User: Which surface of the target does this nanobody cover? The target is a DUF1934 family protein from Pseudostreptobacillus hongkongensis.

Target sequence: MEIEFLNLLDNERSVHNIECLMKENKYKFSIEKDEYEISIFDNELHISRMGEISYINKHKKGKITKSNMSLKDMSFDVYIVTTKLDIDDKNINLMYNMYTDRNAINLISSFDIKIKF

Starting nanobody: EVQLVESGGGLVQPGGSLRLSCAASGRTFGIFIDGWFRQAPGQEREFVALILIGFGITDYSDSAKGRFTISRDNAKNTVYLQMNSLKPEDTGVYFCAAFRFTPEDKLYWGQGTQVTVSS

The two are predicted to dock like this:
């Protein structure tokens, strides 16, 4: 599995070639100390991370979704707007923005993620 | 690339106050947690305080609660640690840290500033 992260706001890019475990609609992998799981549905993509910071991001094209993020004893909400979600047998192309507020006014990040199987 | 520069350390008598500053430059977009850690000679680096940038959420170690306050000046991209009622056991090198976790983790450290509390 190859995964490319592109930060659309500053053009910072990273590429990882990672061994993953596939079972049904799920792909499990690790980057350094953090464990990730990608769950693929017809028109949704869920990305979970277990680490010092844990979350589940739910991506539905054109929808605002909430992610509750956990760090130590604290939690906080981030709001995600998915602008592109294309999934086929070999590729995932995901674009999304993250905001501090449910009205999607206070932009904090914007990403293009490409996954090749 | 994020760069962090601490300032404001020094020598102070017990019961005194100091304000540490951490000026950040080169900060990319992302969700950041900024914090202060300290290290006494012969000890491991220990957590003091943190602030979640953009959300205003703060947390403190037990030894810092009620005496130390973390805050941020968004215009200057600078995080502060106000330290009151200082004790000799607060002596150490204080490090600023910035942690970005979306989508990948990146941890940045400053070089540290010395705080000495003694008579």
């Amino acid at each position: 599995m190859e995964i490319e992260f592109l930060n659309l706001l500053d053009n910072e890019r990273s590429v990882h070639n990672i061994e993953c475990l596939m079972k049904e609609n799920k792909y499990k992998f690790s980057i350094e100390k953090d464990e990730y799981e990608i769950s693929i549905f017809d028109n949704e993509l869920h990305i979970s991370r277990m680490g010092e910071i844990s979350y589940i991001n739910k991506h539905k094209k054109g929808k605002i979704t909430k992610s509750n993020m956990s760090l130590k004893d604290m939690s906080f909400d981030v709001y995600i707007v998915t602008t592109k979600l294309d999934i086929d047998d070999k590729n995932i192309n995901l674009m999304y923005n993250m905001y501090t507020d449910r009205n999607a006014i206070n932009l904090i990040s914007s990403f293009d993620i490409k996954i090749k199987f | 690339e994020v760069q962090l520069v601490e300032s404001g350390g020094g020598l102070v008598q017990p019961g005194g106050s100091l304000r540490l500053s951490c000026a950040a430059s080169g900060r990319t977009f992302g969700i950041f947690i900024d914090g202060w850690f300290r290290q006494a000679p012969g000890q491991e680096r220990e957590f003091v305080a943190l602030i979640l940038i953009g959300f205003g959420i703060t947390d403190y170690s037990d030894s810092a609660k009620g005496r130390f306050t973390i805050s941020r000046d968004n215009a200057k991209n600078t995080v502060y640690l106000q330290m009151n009622s200082l004790k000799p056991e607060d002596t150490g090198v204080y490090f600023c840290a910035a942690f970005r976790f979306t989508p990948e983790d990146k941890l940045y450290w400053g070089q540290g500033t010395q705080v000495t509390v003694s008579s």

Model: It covers a face made mostly of strands. CDR1 and CDR2 lie over a hydrophobic patch including target M69, M74 and F76, while CDR3 reaches target F5, E12, S14, H16 and R49. Numbering is sequential along each chain, with no antibody scheme. All structures and binding effects here are computed predictions, not experimental measurements.

User: What does F101L do in the binder's CDR3?

Model: Predicted binding is unchanged. Phenylalanine touches target I53, M69 and F76, and its backbone hydrogen-bonds to target R49. The smaller leucine keeps only I53, so the contacts do not explain the tie. The starting design remains the parent sequence, the best so far, on which each new design is built.

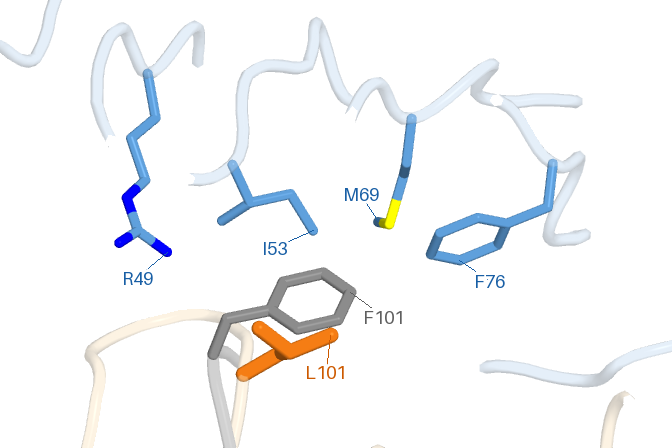
F101L near target R49, I53, M69 and F76, with the old side chain gray, the new one orange and target residues blue. The close-ups each come from a single predicted structure, whose polar contacts are dashed; only those that persist from model to model count as bonds in the text.

User: And D105I, in the same loop?

Model: The modelled interface improves, and this becomes the parent sequence. Aspartate forms a salt bridge with target R49 but sits near the like charge of target D34. Isoleucine rests against target R49, I53 and Y55, with a backbone hydrogen bond to R49. Removing the repulsion and adding nonpolar contact probably outweigh the lost bridge.

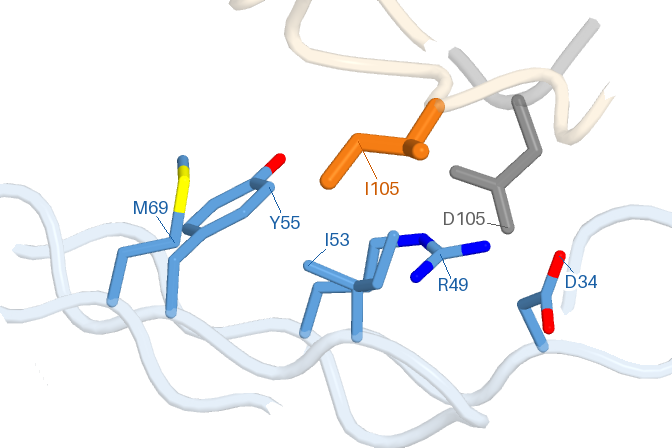
D105I with target D34, R49, I53 and Y55.

User: How about G54R/D59P in CDR2?

Model: Predicted affinity stays about level, so neither is kept. Glycine grazes target T100, whereas arginine hydrogen-bonds to the backbone of target L107. Binder residue 59 touches target M74 either way. Binder L50 loses its contact with M74, so gains and losses may cancel.

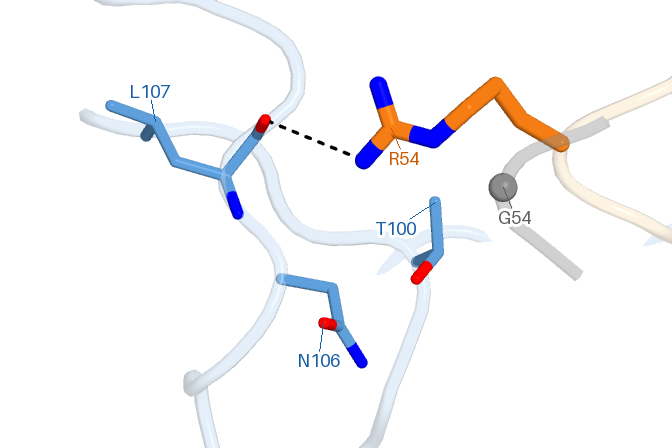
G54R beside target T100, N106 and L107.

User: What if CDR3 carries E104R?

Model: The calculation strongly disfavors it, and it is dropped. Glutamate lies against target F5 and hydrogen-bonds to target S14 and H16. With arginine, the binder cannot be placed reliably, so its new contacts are unknown. A longer, positive side chain that donates hydrogen bonds is plausibly a poor substitute for an acceptor here.

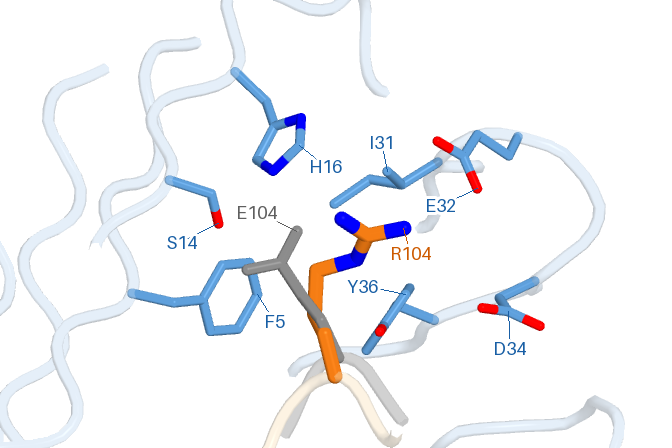
E104R with target F5, S14, H16 and nearby residues.

User: What comes of F32L/T102G?

Model: Predicted affinity increases, and both mutations join the parent sequence. In CDR1, F32 has no stable partner, while leucine reaches target F76. In CDR3, threonine contacts target F111, which glycine only brushes. Binder R27 also gains salt bridges to target D10 and E12. Glycine may let the loop settle differently, but neither mutation can be credited alone.

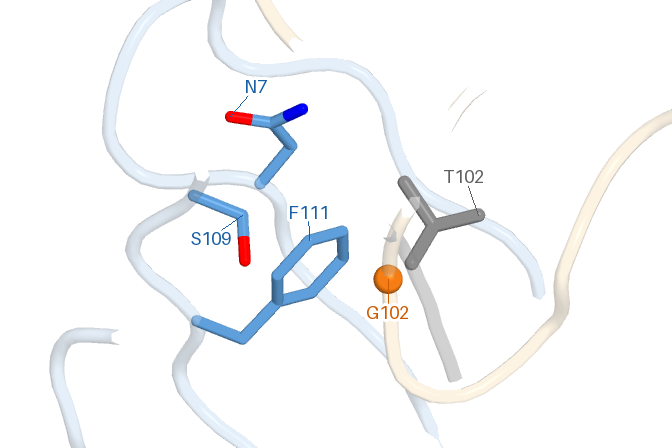
T102G near target N7, S109 and F111.

User: How does P103A fare in CDR3?

Model: Predicted binding is reduced, so proline stays. It contacts target F5, F111 and I113, with backbone hydrogen bonds to target Y36 and Y55. Alanine keeps F5 but moves to target E12 and R13, bonding to E12 through its backbone. Binder F29 loses target L107 and I108, and binder F101 loses target I53, which may make the rearrangement costly.

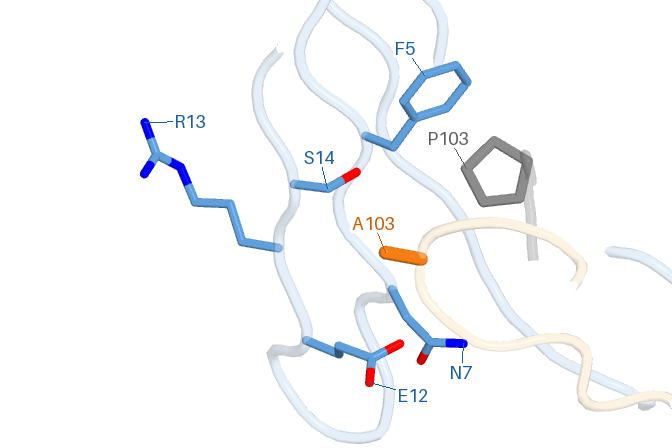
P103A with target F5, E12 and R13, the old binder overlaid on the new pose.

User: And L32K/I33V in CDR1?

Model: The pair is favored by the calculation and enters the parent sequence. Leucine touches target F76, and isoleucine touches target L71 and F76; lysine only skims target L9 and I108, and valine has no steady partner. These local losses do not explain the gain. The binder shifts, however, bringing its framework F37 against target L71 and K72, so the benefit may come from the new placement.

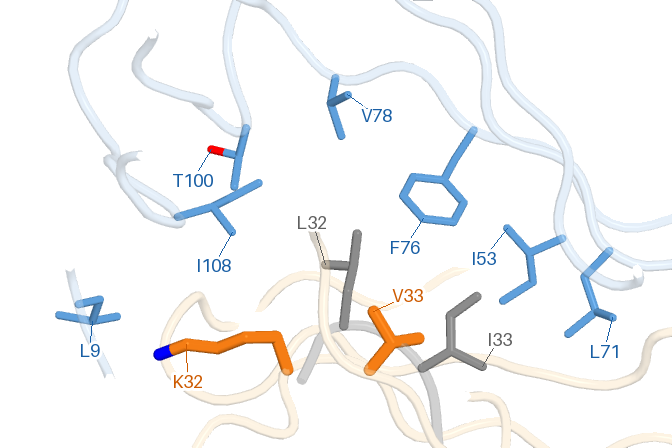
L32K/I33V with target L9, L71, F76 and I108.

User: What about R27W/F55M, in CDR1 and CDR2?

Model: The modelled interface deteriorates sharply, and the pair is discarded. Tryptophan gives up arginine's salt bridge to target E12 and finds no lasting contact. F55 spans target T100, N106, L107 and I108, whereas methionine meets target V78 and T100. Binder F37 also loses target L71 and M74. Any of these losses could contribute.

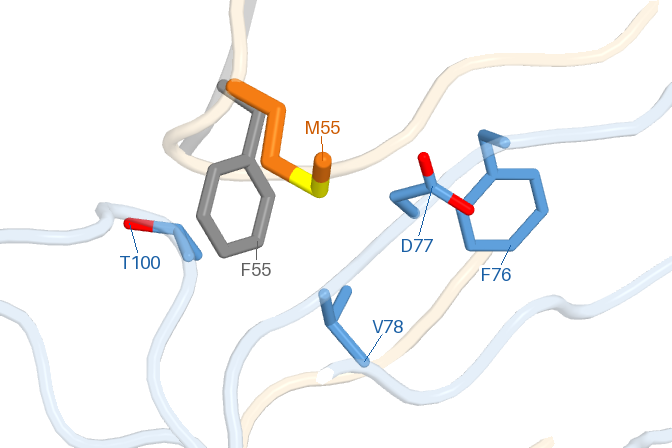
F55M near target V78 and T100, the old binder overlaid on the new pose.

User: Does F29Y in CDR1 matter?

Model: Predicted binding is essentially the same, and F29 stays. Both rings lie against target D10, and the added hydroxyl appears to find no new partner.

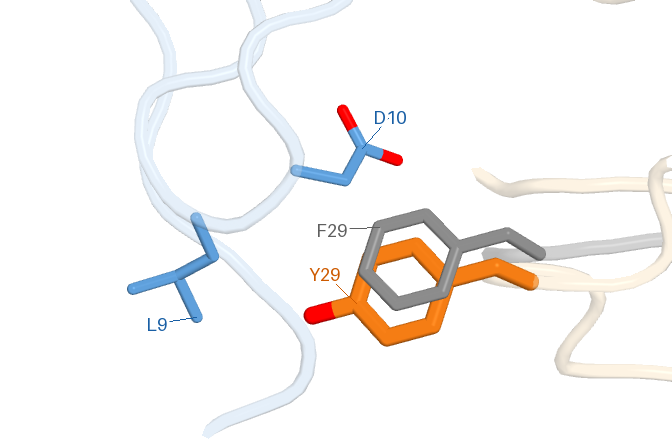
F29Y beside target L9 and D10.

User: What happens with F101V/P103I in CDR3?

Model: Predicted affinity decreases steeply, so neither is kept. Valine retains target M69 and M98 but loses phenylalanine's reach to target F76, V78 and I108. Isoleucine keeps proline's contacts with target F5 and I113, trades target F111 for I47, and adds a backbone bond to target Y96. Lost hydrophobic coverage could matter, but F101L is tolerated in the starting design, so the fit of these two β-branched residues in the loop may also be responsible.

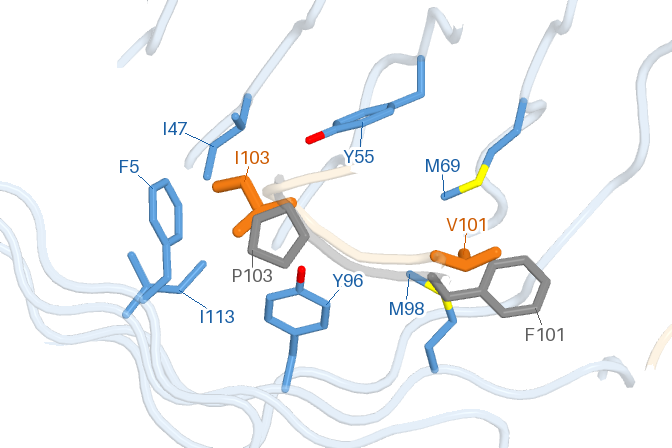
F101V/P103I with target F5, I47, M69, M98 and I113.

User: And F55M/I105K?

Model: Predicted binding is greatly reduced, and the parent sequence stands. Methionine keeps target T100 and gains F76, but leaves target N106, L107 and I108. Lysine forms a salt bridge with target E52 in place of isoleucine's contacts with target R49, I53 and Y55. The binder moves, and its F37 loses target L71, K72 and M74. The new bridge apparently cannot offset these losses. F55M appears in both this design and R27W/F55M, but never alone.

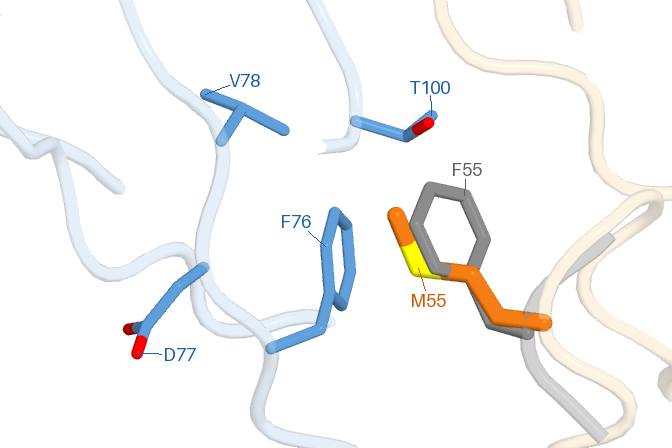
F55M near target F76 and T100, the old binder overlaid on the new pose.

User: What does P103A do on the present parent sequence?

Model: This time the modelled interface improves, and alanine is carried forward. As before, it keeps target F5 and exchanges target F111, I113 and Y55 for E12 and R13, with a backbone bond to E12. Now binder K32 also gains target I108, and binder V33 and L52 gain target F76. The two backgrounds differ only by L32K/I33V, which suggests that CDR1 influences whether this CDR3 arrangement pays off.

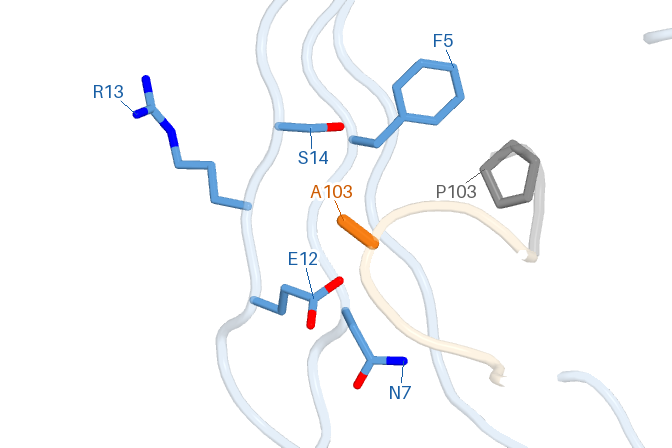
P103A with target F5, E12 and R13, the old binder superimposed on the new pose.

User: How about F55R in CDR2?

Model: The calculation shows no clear preference, so F55 remains. In this pose phenylalanine touches only target N106, and arginine does likewise. With so little contact, the position probably has no need for a ring.

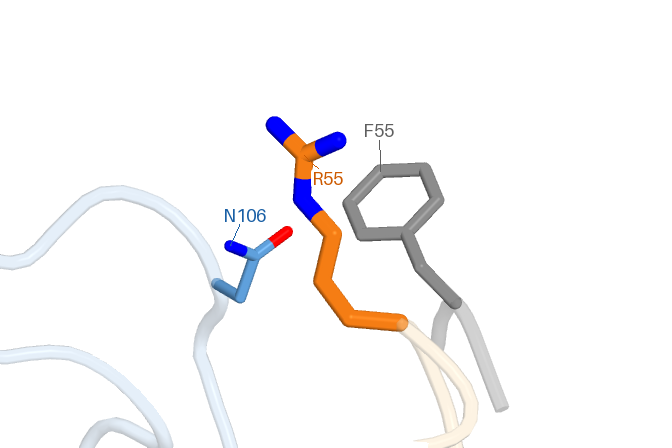
F55R beside target N106.

User: What is the effect of K32I/R100Y?

Model: Predicted affinity decreases, and the pair is set aside. Binder residue 32 touches target I108 either way. In CDR3, tyrosine contacts and hydrogen-bonds to target E12, but cannot reproduce arginine's salt bridges to target D10 and E12. Losing the positive charge is the likelier cause, though it is not isolated.

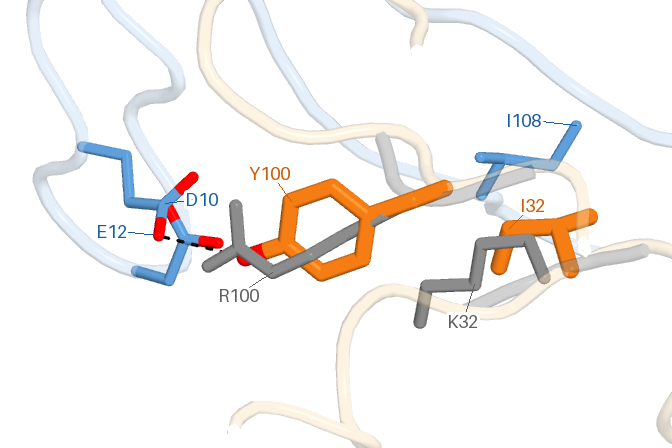
K32I/R100Y with target D10, E12 and I108.

User: And I57Y in CDR2?

Model: Predicted binding is unchanged, and isoleucine stays. It only grazes target T100, and tyrosine makes no consistent contact, so the position seems peripheral in this pose.

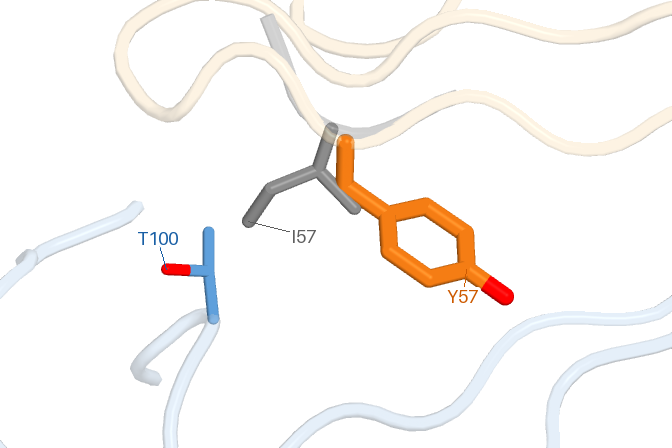
I57Y near target T100.

User: How does L50Q/E104Y compare?

Model: It is disfavored by the calculation and not retained. In CDR2, glutamine keeps leucine's contact with target M74 but trades target F76 for a hydrogen bond to the backbone of target S75. Tyrosine still touches target F5, S14 and H16, but hydrogen-bonds to target E32 instead of S14 and H16. Binder R100 also loses its bridge to target D10. Either mutation could be the poorer match.

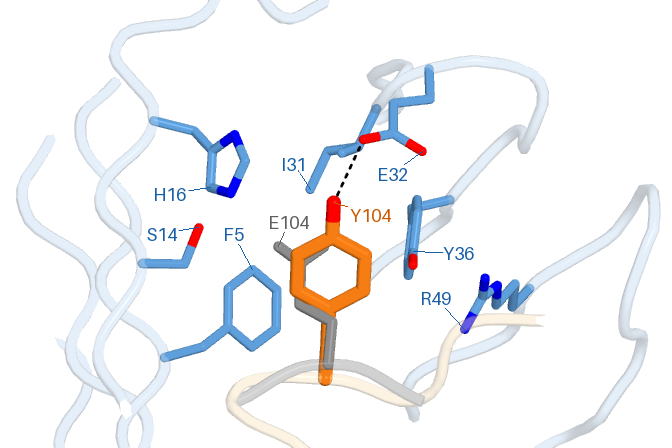
E104Y with target F5, S14, H16 and E32.

User: What about R27G/F101W?

Model: The modelled interface deteriorates, so the parent sequence holds. Glycine removes the salt bridge to target E12. Tryptophan keeps target F76, M98 and I108 and the backbone bond to target N7, but exchanges target M69 for F111. Binder R100 loses its bridges to target D10 and E12 as well, so weaker charge pairing is a plausible cause.

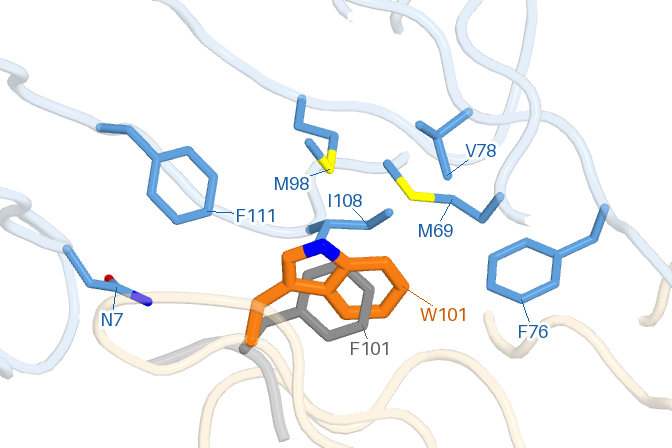
F101W with target N7, M69, F76, M98, I108 and F111.

User: Which design is best overall?

Model: The one carrying F32K/I33V/T102G/P103A/D105I. Its predicted binding is greatly improved over the start, and its interface is modelled with confidence.

Final sequence: EVQLVESGGGLVQPGGSLRLSCAASGRTFGIKVDGWFRQAPGQEREFVALILIGFGITDYSDSAKGRFTISRDNAKNTVYLQMNSLKPEDTGVYFCAAFRFGAEIKLYWGQGTQVTVSS

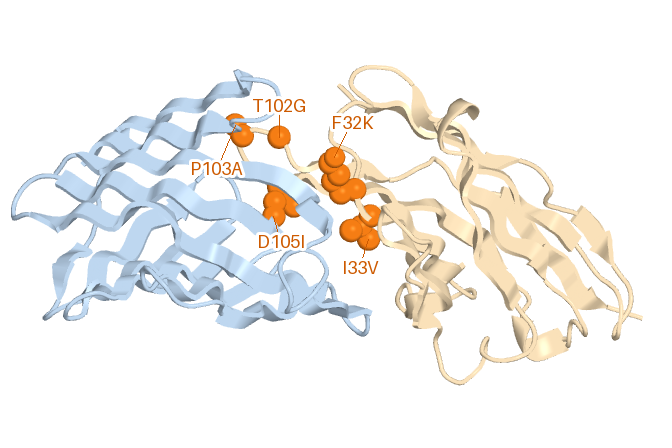
The whole final complex, with the target pale blue, the binder pale orange and side chains that differ from the start as orange spheres.

User: What does this target want from a binder?

Model: The predictions favor hydrophobic coverage of target M69, L71, M74 and F76, supplied by binder L50, L52, F99 and F101 and framework F37, F47 and W109. Beside that patch, they favor positive binder R27 and R100 facing the acidic target D10 and E12, although these arginines are only replaced in paired mutations.

In the binder's CDR3, they favor glutamate at 104 for target S14 and H16, and nonpolar isoleucine over aspartate at 105. Small residues at 102 and 103 accompany backbone bonds to target N7 and E12, but alanine at 103 helps only with K32/V33 present. Binder positions 29, 55 and 57 tolerate the single mutations tried.

The clearest thing to avoid is E104R. The predictions also argue against combinations that remove the arginines' salt bridges, pull binder F37 off the hydrophobic patch, or put valine and isoleucine together at 101 and 103.